The chemical problem at this site was to cover exposed hydrophobic side chains while accommodating the charged groups and backbone polarity interspersed among them. The site lay across strands and loops of a putative bacterial gamma-glutamylcyclotransferase, and the binder was a nanobody, numbered here sequentially along its chain. All structures and outcomes were computed, and none was measured experimentally.

Target sequence: MADIFTYGSLMYTPVWNTVASGGYKKSFATLENYVRRAVINQEYPVVLPQKNSVGVKGVVYFAVNQTDIRRLDEFEGIYYIRKREPVILENMKTIHAEVYILNDIYSAIASDEEWDQSHFEKSGITIFLTNYNGFSR

Starting binder: QVQLVESGGGLVQAGDSLRLSCAASGRTSDLRSMGWFRQAPGKERERVASISSSDGSTDYADSVKGRFTISRDNAKRTLYLQMNTLKPEDTAVYYCAALTFDLRLYWGQGTQVTVSS

Folding the sequences together gives this model.
Amino acid sequence: MADIFTYGSLMYTPVWNTVASGGYKKSFATLENYVRRAVINQEYPVVLPQKNSVGVKGVVYFAVNQTDIRRLDEFEGIYYIRKREPVILENMKTIHAEVYILNDIYSAIASDEEWDQSHFEKSGITIFLTNYNGFSR
Amino acid sequence: QVQLVESGGGLVQAGDSLRLSCAASGRTSDLRSMGWFRQAPGKERERVASISSSDGSTDYADSVKGRFTISRDNAKRTLYLQMNTLKPEDTAVYYCAALTFDLRLYWGQGTQVTVSS
């Protein structure tokens, strides 16, 4: 089992449910020393190391089972590496959660622009779910 | 944008007391939580104490319970840490931190506390 920090599409229940089958408690958290960037021509983001940032807003899913972790690894694919990082909970406690970080080999997919979370909430979720559905496993 | 400036650090002897202050400026109405963290040389930063903006509830690391007290003066926009019965193991740089409702995390530059035996 592991705590999983999400910062993009997986923060949203409709997206999470296409990948994971277990029910998990969740909480807001901040990931330090990273910035979130849009992926070129995609509706989802990556995070890149950046020291002394204000942090990346996200959602931690607690105690995710190994079956669902394998599904998440497959969903994220080769552009990401899952890495254990400290995150700050809303009550200022630090926990260590696993985060999907951009694999350096594929750094070219990241744009210089911040990911537009408001756009994703308004219309990007629908576009994303049209292109990715959980029926493919 | 929130700016945090700590003060009140210094060199003291074991058993002494010290009060740290953290002046907050900028958009301080958006703060969800504030806290004190510390980092000793060669160690990871650890949370010392935190206080919620909503109900004033506090939480402390086990190592400081009963000795340290976090408090806030909203009129002065100042966070305090009262440190009593200081021990050499309390020696660290102490950082003020603030977490906004949109989950941005801001840090002060830190103030050194050194406790000699």

In the starting model, the binder's CDR3 lay against the target's Phe28, Thr30, Val54 and Ile88. Residues from all three CDRs and the framework gathered around the target's Glu90, Asn91 and Met92, while the binder's framework Arg45 and Trp107 engaged the target's Glu32. This design served as the first running best.

Given S50G, the binder was predicted to bind far worse. Its Ser50, in CDR2, had hydrogen-bonded to the backbone of the target's Asn91 and packed against Met92. Glycine has no side chain for either job and loosens the backbone, which may explain why the mutant could not be placed reliably on the target.

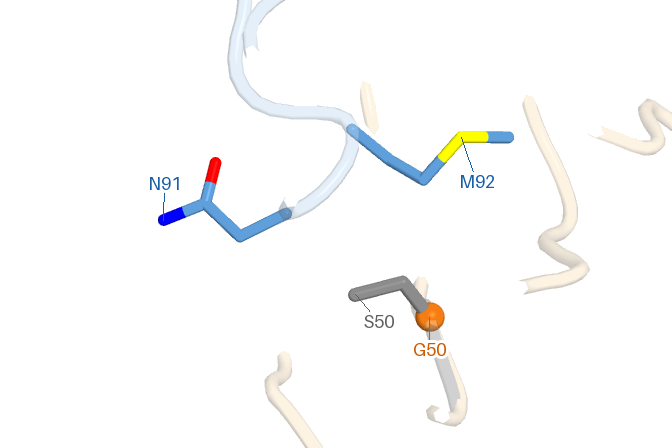
S50G overlaid on the earlier pose, with the old side chain in gray, the new residue in orange and the target's Asn91 and Met92 in blue. Only one of the repeated predictions is pictured each time, with dashes for its possible hydrogen bonds; the text goes by what most predictions agree on, which may be fewer bonds.

With R32Y/L103F, predicted binding fell sharply, and no dependable pose emerged. The binder's Arg32, in CDR1, had formed a salt bridge with the target's Glu90, which neutral tyrosine cannot reproduce. Its Leu103, in CDR3, had rested on the target's Phe28 and Lys57 and made a backbone hydrogen bond to Thr30. Either the lost charge or the new ring at 103 could have been responsible.

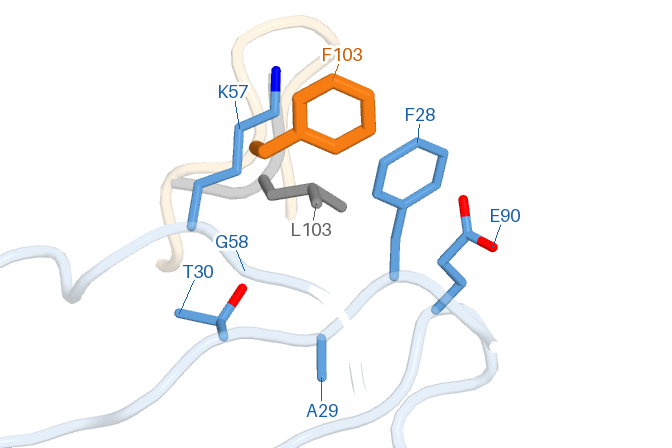
L103F overlaid on the earlier pose, near the target's Phe28, Thr30, Lys57 and Glu90.

Introducing L105F brought a large decline in predicted binding. The binder's Leu105, in CDR3, had fitted against the target's Glu32 and Ile88, with a main-chain hydrogen bond to Val54. The mutant's placement was uncertain. Phenylalanine is also hydrophobic, so the likelier difficulty was shape: a broad, rigid ring might keep the two backbones apart.

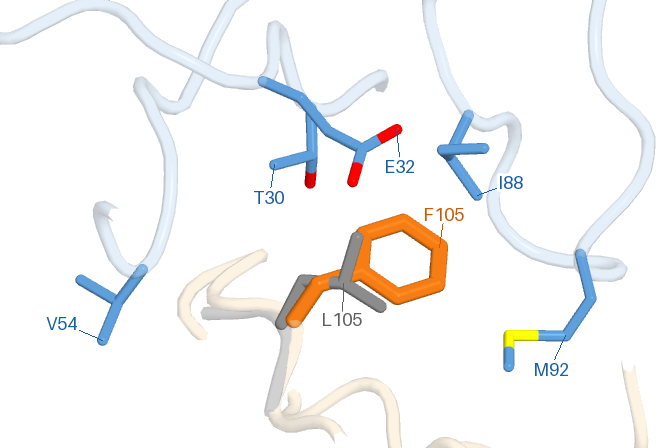
L105F overlaid on the earlier pose, near the target's Glu32, Val54 and Ile88.

Incorporating R32Y/R104G greatly reduced the expected affinity and left the binding mode unresolved. Besides giving up the charge that paired with the target's Glu90, this mutant removed the CDR3 side chain that had lain against the target's Val54. The two effects could not be separated here.

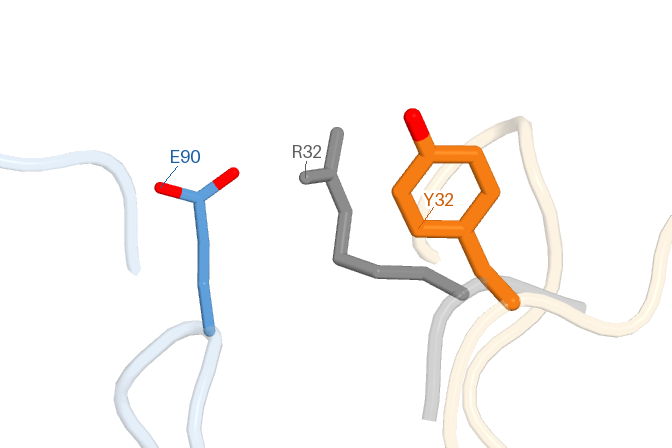
R32Y overlaid on the earlier pose, beside the target's Glu90.

The S50H/L103I mutant's modelled binding was far weaker than that of the running best, with no trustworthy pose. Histidine put a bulky ring where the binder's small serine had reached the target's Asn91 backbone. Isoleucine moved the branch point at 103 next to the main chain that had bonded to the target's Thr30. Either could have disturbed a close fit.

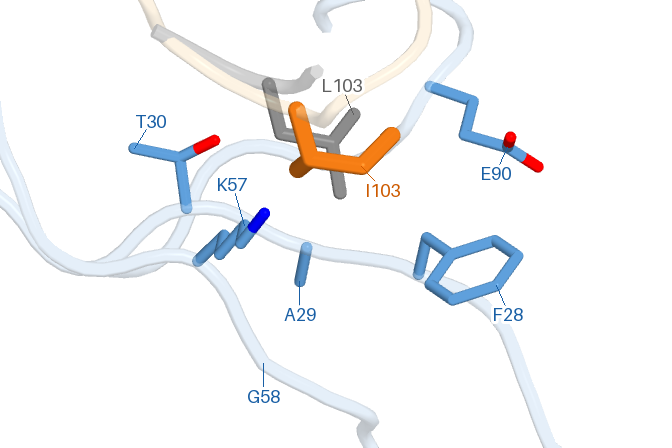
L103I near the target's Phe28, Thr30, Lys57 and Glu90.

When the binder carried R32Y/L105Y, it was expected to bind much worse, and it found no settled position. The mutations removed the charge facing the target's Glu90 and put another aromatic ring beside Ile88. The result echoed L105F, although the accompanying mutation prevented blaming position 105 alone.

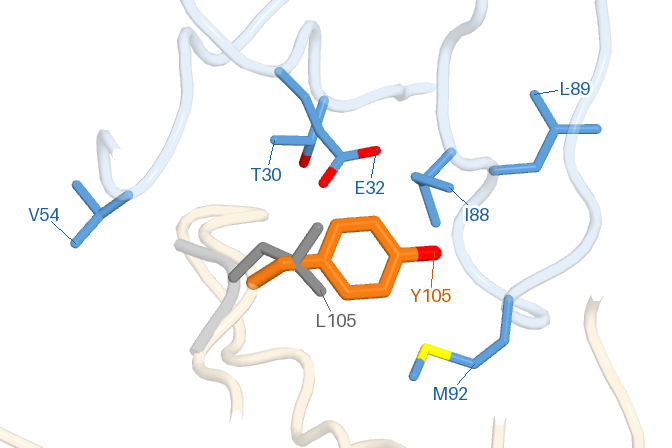
L105Y overlaid on the earlier pose, near the target's Glu32, Val54 and Ile88.

With S33T, predicted binding went up, and this mutant became the running best. The binder's Ser33, in CDR1, had hydrogen-bonded to the backbone of the target's Glu90 and touched Met92. Threonine kept both contacts and added packing against Asn91. Nearby, the binder's Arg47 gained a hydrogen bond to the Asn91 backbone, and its Ala97 came against Met92 as Leu99 lost that contact. The extra methyl group probably tightened the fit around this target loop without sacrificing the hydroxyl.

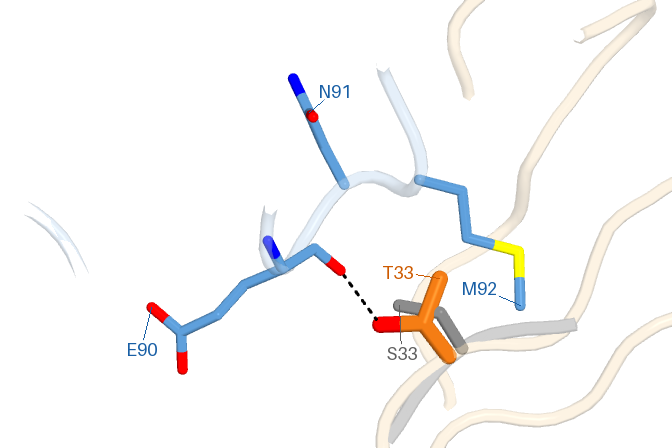
S33T beside the target's Glu90, Asn91 and Met92.

Adding R104G to the S33T design caused a steep drop in predicted binding. The binder's Arg104 had packed against the target's Val54, which glycine scarcely reached. Arginine's hydrocarbon stem can cover a nonpolar neighbour, and glycine may also have made CDR3 too flexible. Because this mutation was harmful alone, the earlier R32Y/R104G result said little about position 32.

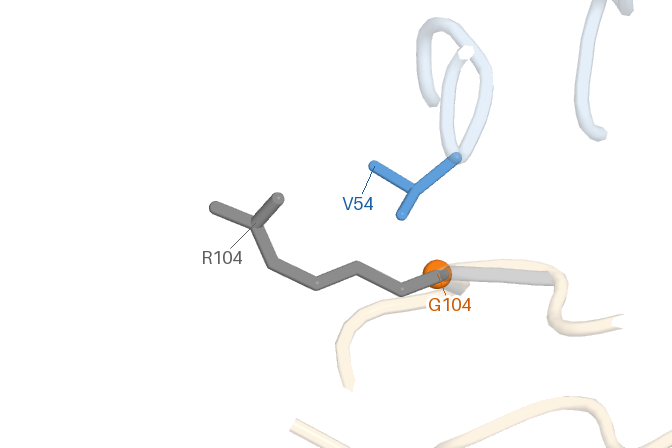
R104G beside the target's Val54.

Incorporating L105M lowered the computed affinity severely, and the complex could not be modelled with confidence. Methionine is close to leucine in volume but unbranched and more flexible. It may have been unable to reproduce the compact fit of the binder's Leu105 against the target's Glu32 and Ile88.

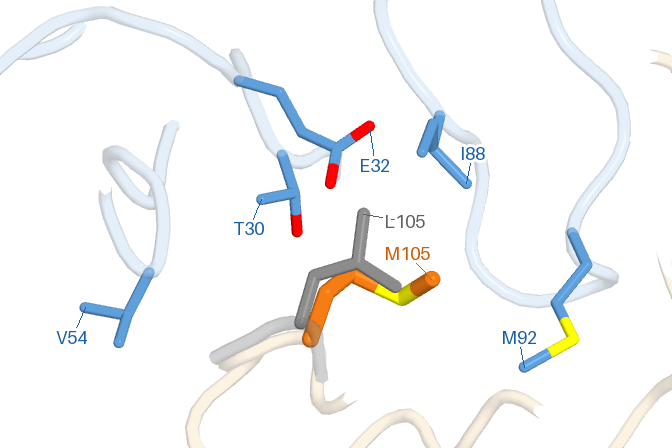
L105M near the target's Glu32, Val54 and Ile88.

The L105Y mutant's predicted binding was much weaker than that of the running best. No credible pose remained to preserve leucine's packing or its backbone bond to the target's Val54. Both phenylalanine and tyrosine had now been unfavorable as single mutations, suggesting that this spot could not accommodate a ring. Tyrosine here could also have accounted for the R32Y/L105Y result.

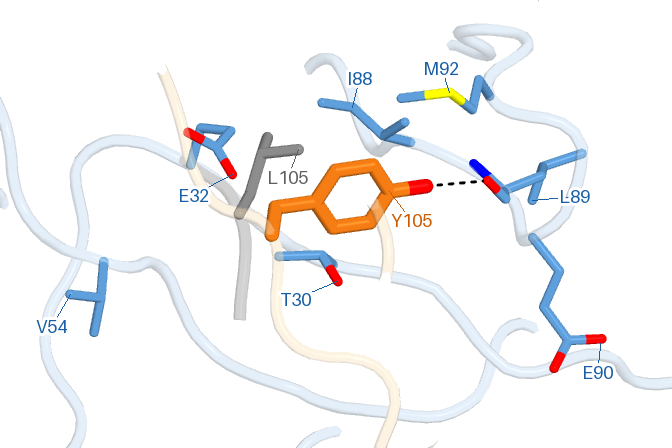
L105Y near the target's Glu32, Val54, Ile88 and Met92.

Given L105I, the binder was expected to bind worse, though the penalty was smaller than for the other replacements at this position. Isoleucine retained the packing against the target's Glu32 and Ile88 and the backbone bond to Val54. Elsewhere, the binder's Ala97 lost contact with the target's Met92. The local contacts did not explain the decline, but the different branching may have shifted CDR3 a little.

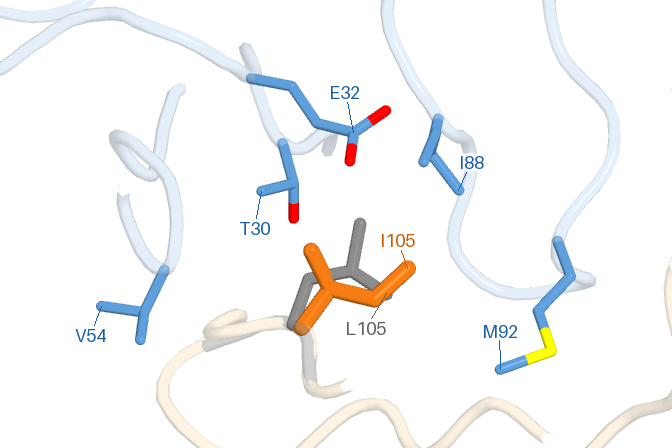
L105I near the target's Glu32, Val54 and Ile88.

With L103S/L105T, modelled binding went down steeply and the pose became unreliable. Both CDR3 leucines gave way to smaller, polar residues. This plausibly left the target's Phe28 and Ile88 poorly covered, although the share of each mutation was unknown.

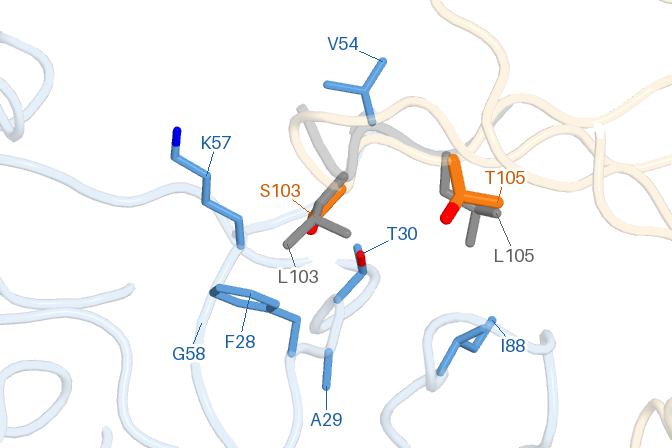
L103S/L105T overlaid on the earlier pose, near the target's Phe28, Thr30, Val54, Lys57 and Ile88.

Introducing A98Y produced a large loss in predicted binding. The binder's Ala98, in CDR3, had only grazed the target's Met92, and the much larger tyrosine did no more. The binder's Arg47 also came close to the target's Lys93, bringing two positive charges together. That repulsion or strain within CDR3 may have contributed, but the contacts hardly accounted for so large an effect.

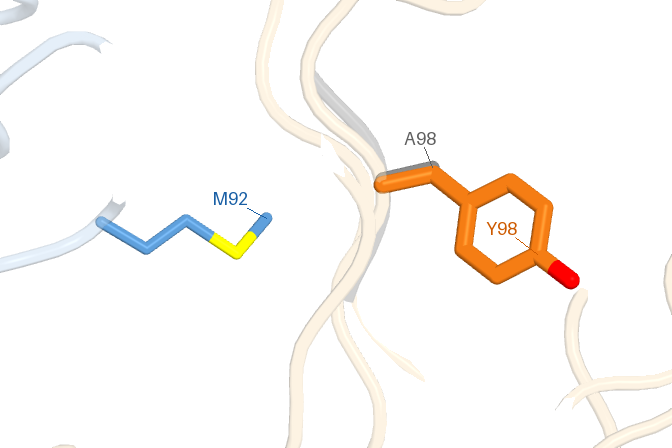
A98Y near the target's Met92.

Incorporating D30E/L103Y greatly boosted the predicted affinity, and this mutant, which retained S33T, became the running best. The binder's position 30, in CDR1, made no persistent target contact as either aspartate or glutamate. Its Tyr103 kept leucine's contacts with the target's Phe28, Lys57 and Thr30, and added both packing and a hydrogen bond to Glu90, while the binder's Arg32 stopped packing on that glutamate. Tyrosine can cover a nonpolar surface and offer a hydroxyl to a carboxylate at its edge. That made L103Y the more plausible contributor, although neither mutation was tested alone.

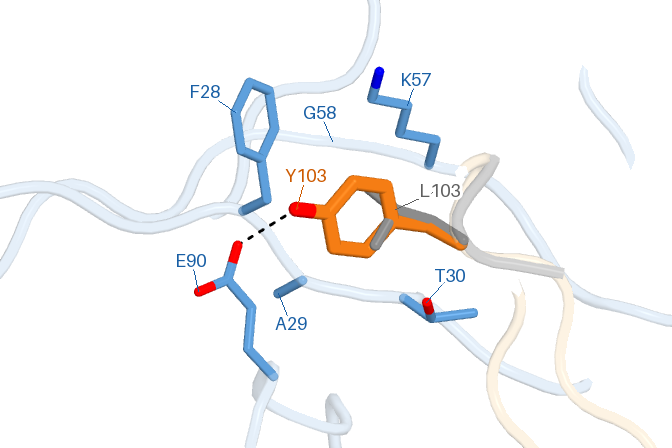
L103Y near the target's Phe28, Thr30, Lys57 and Glu90.

The S50V/D59N mutant's computed binding was weaker than that of the running best. The binder's Val50 still packed on the target's Met92 but lost the hydrogen bond to the Asn91 backbone, and its Ala97 lost contact with Met92. At CDR2 position 59, aspartate had only brushed the target's Asn91, and asparagine made no lasting contact. The missing serine hydroxyl was a reasonable explanation, consistent with S50G and S50H/L103I, but a role for D59N could not be excluded.

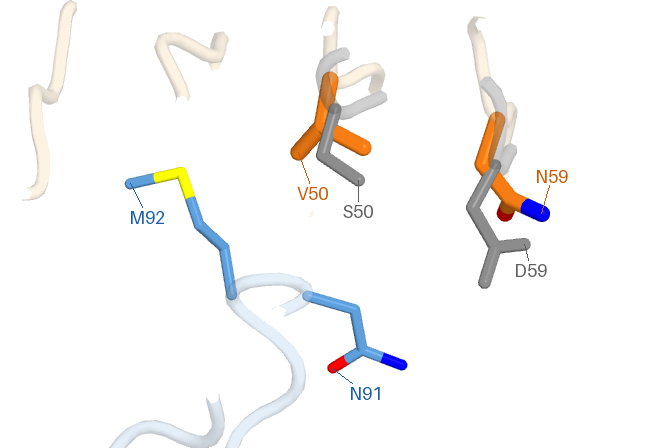
S50V/D59N near the target's Asn91 and Met92.

The best design overall carried D30E/S33T/L103Y. It had a confidently modelled interface and was predicted to bind far better than the starting nanobody.

Final binder: QVQLVESGGGLVQAGDSLRLSCAASGRTSELRTMGWFRQAPGKERERVASISSSDGSTDYADSVKGRFTISRDNAKRTLYLQMNTLKPEDTAVYYCAALTFDYRLYWGQGTQVTVSS

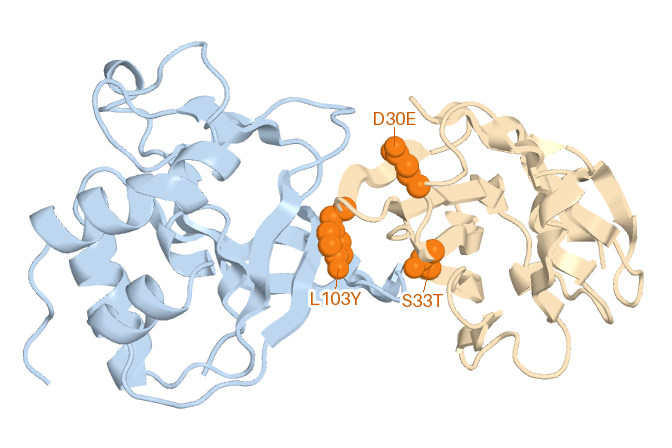
The final complex, with the target in pale blue, the binder in pale orange and the side chains that differ from the start as orange spheres.

For this target, the predictions favored small hydroxyl-bearing residues against the backbone of its Glu90 and Asn91: threonine at binder position 33 and serine at 50. The binder's Phe37, Arg47 and Ala97 completed the packing around the target's Met92, and its Arg45 and Trp107 held the target's Glu32, though none of these was varied. In CDR3, the preferred side chains were leucine at 105 against the target's Ile88, arginine over glycine at 104 against Val54, and, in combination with D30E, tyrosine at 103 spanning Phe28, Lys57 and Glu90. The predictions argued against glycine at 50 or 104, tyrosine at 98, and every tested replacement of Leu105, even its isomer. R32Y appeared only in unfavorable pairs, so its own effect remained unknown.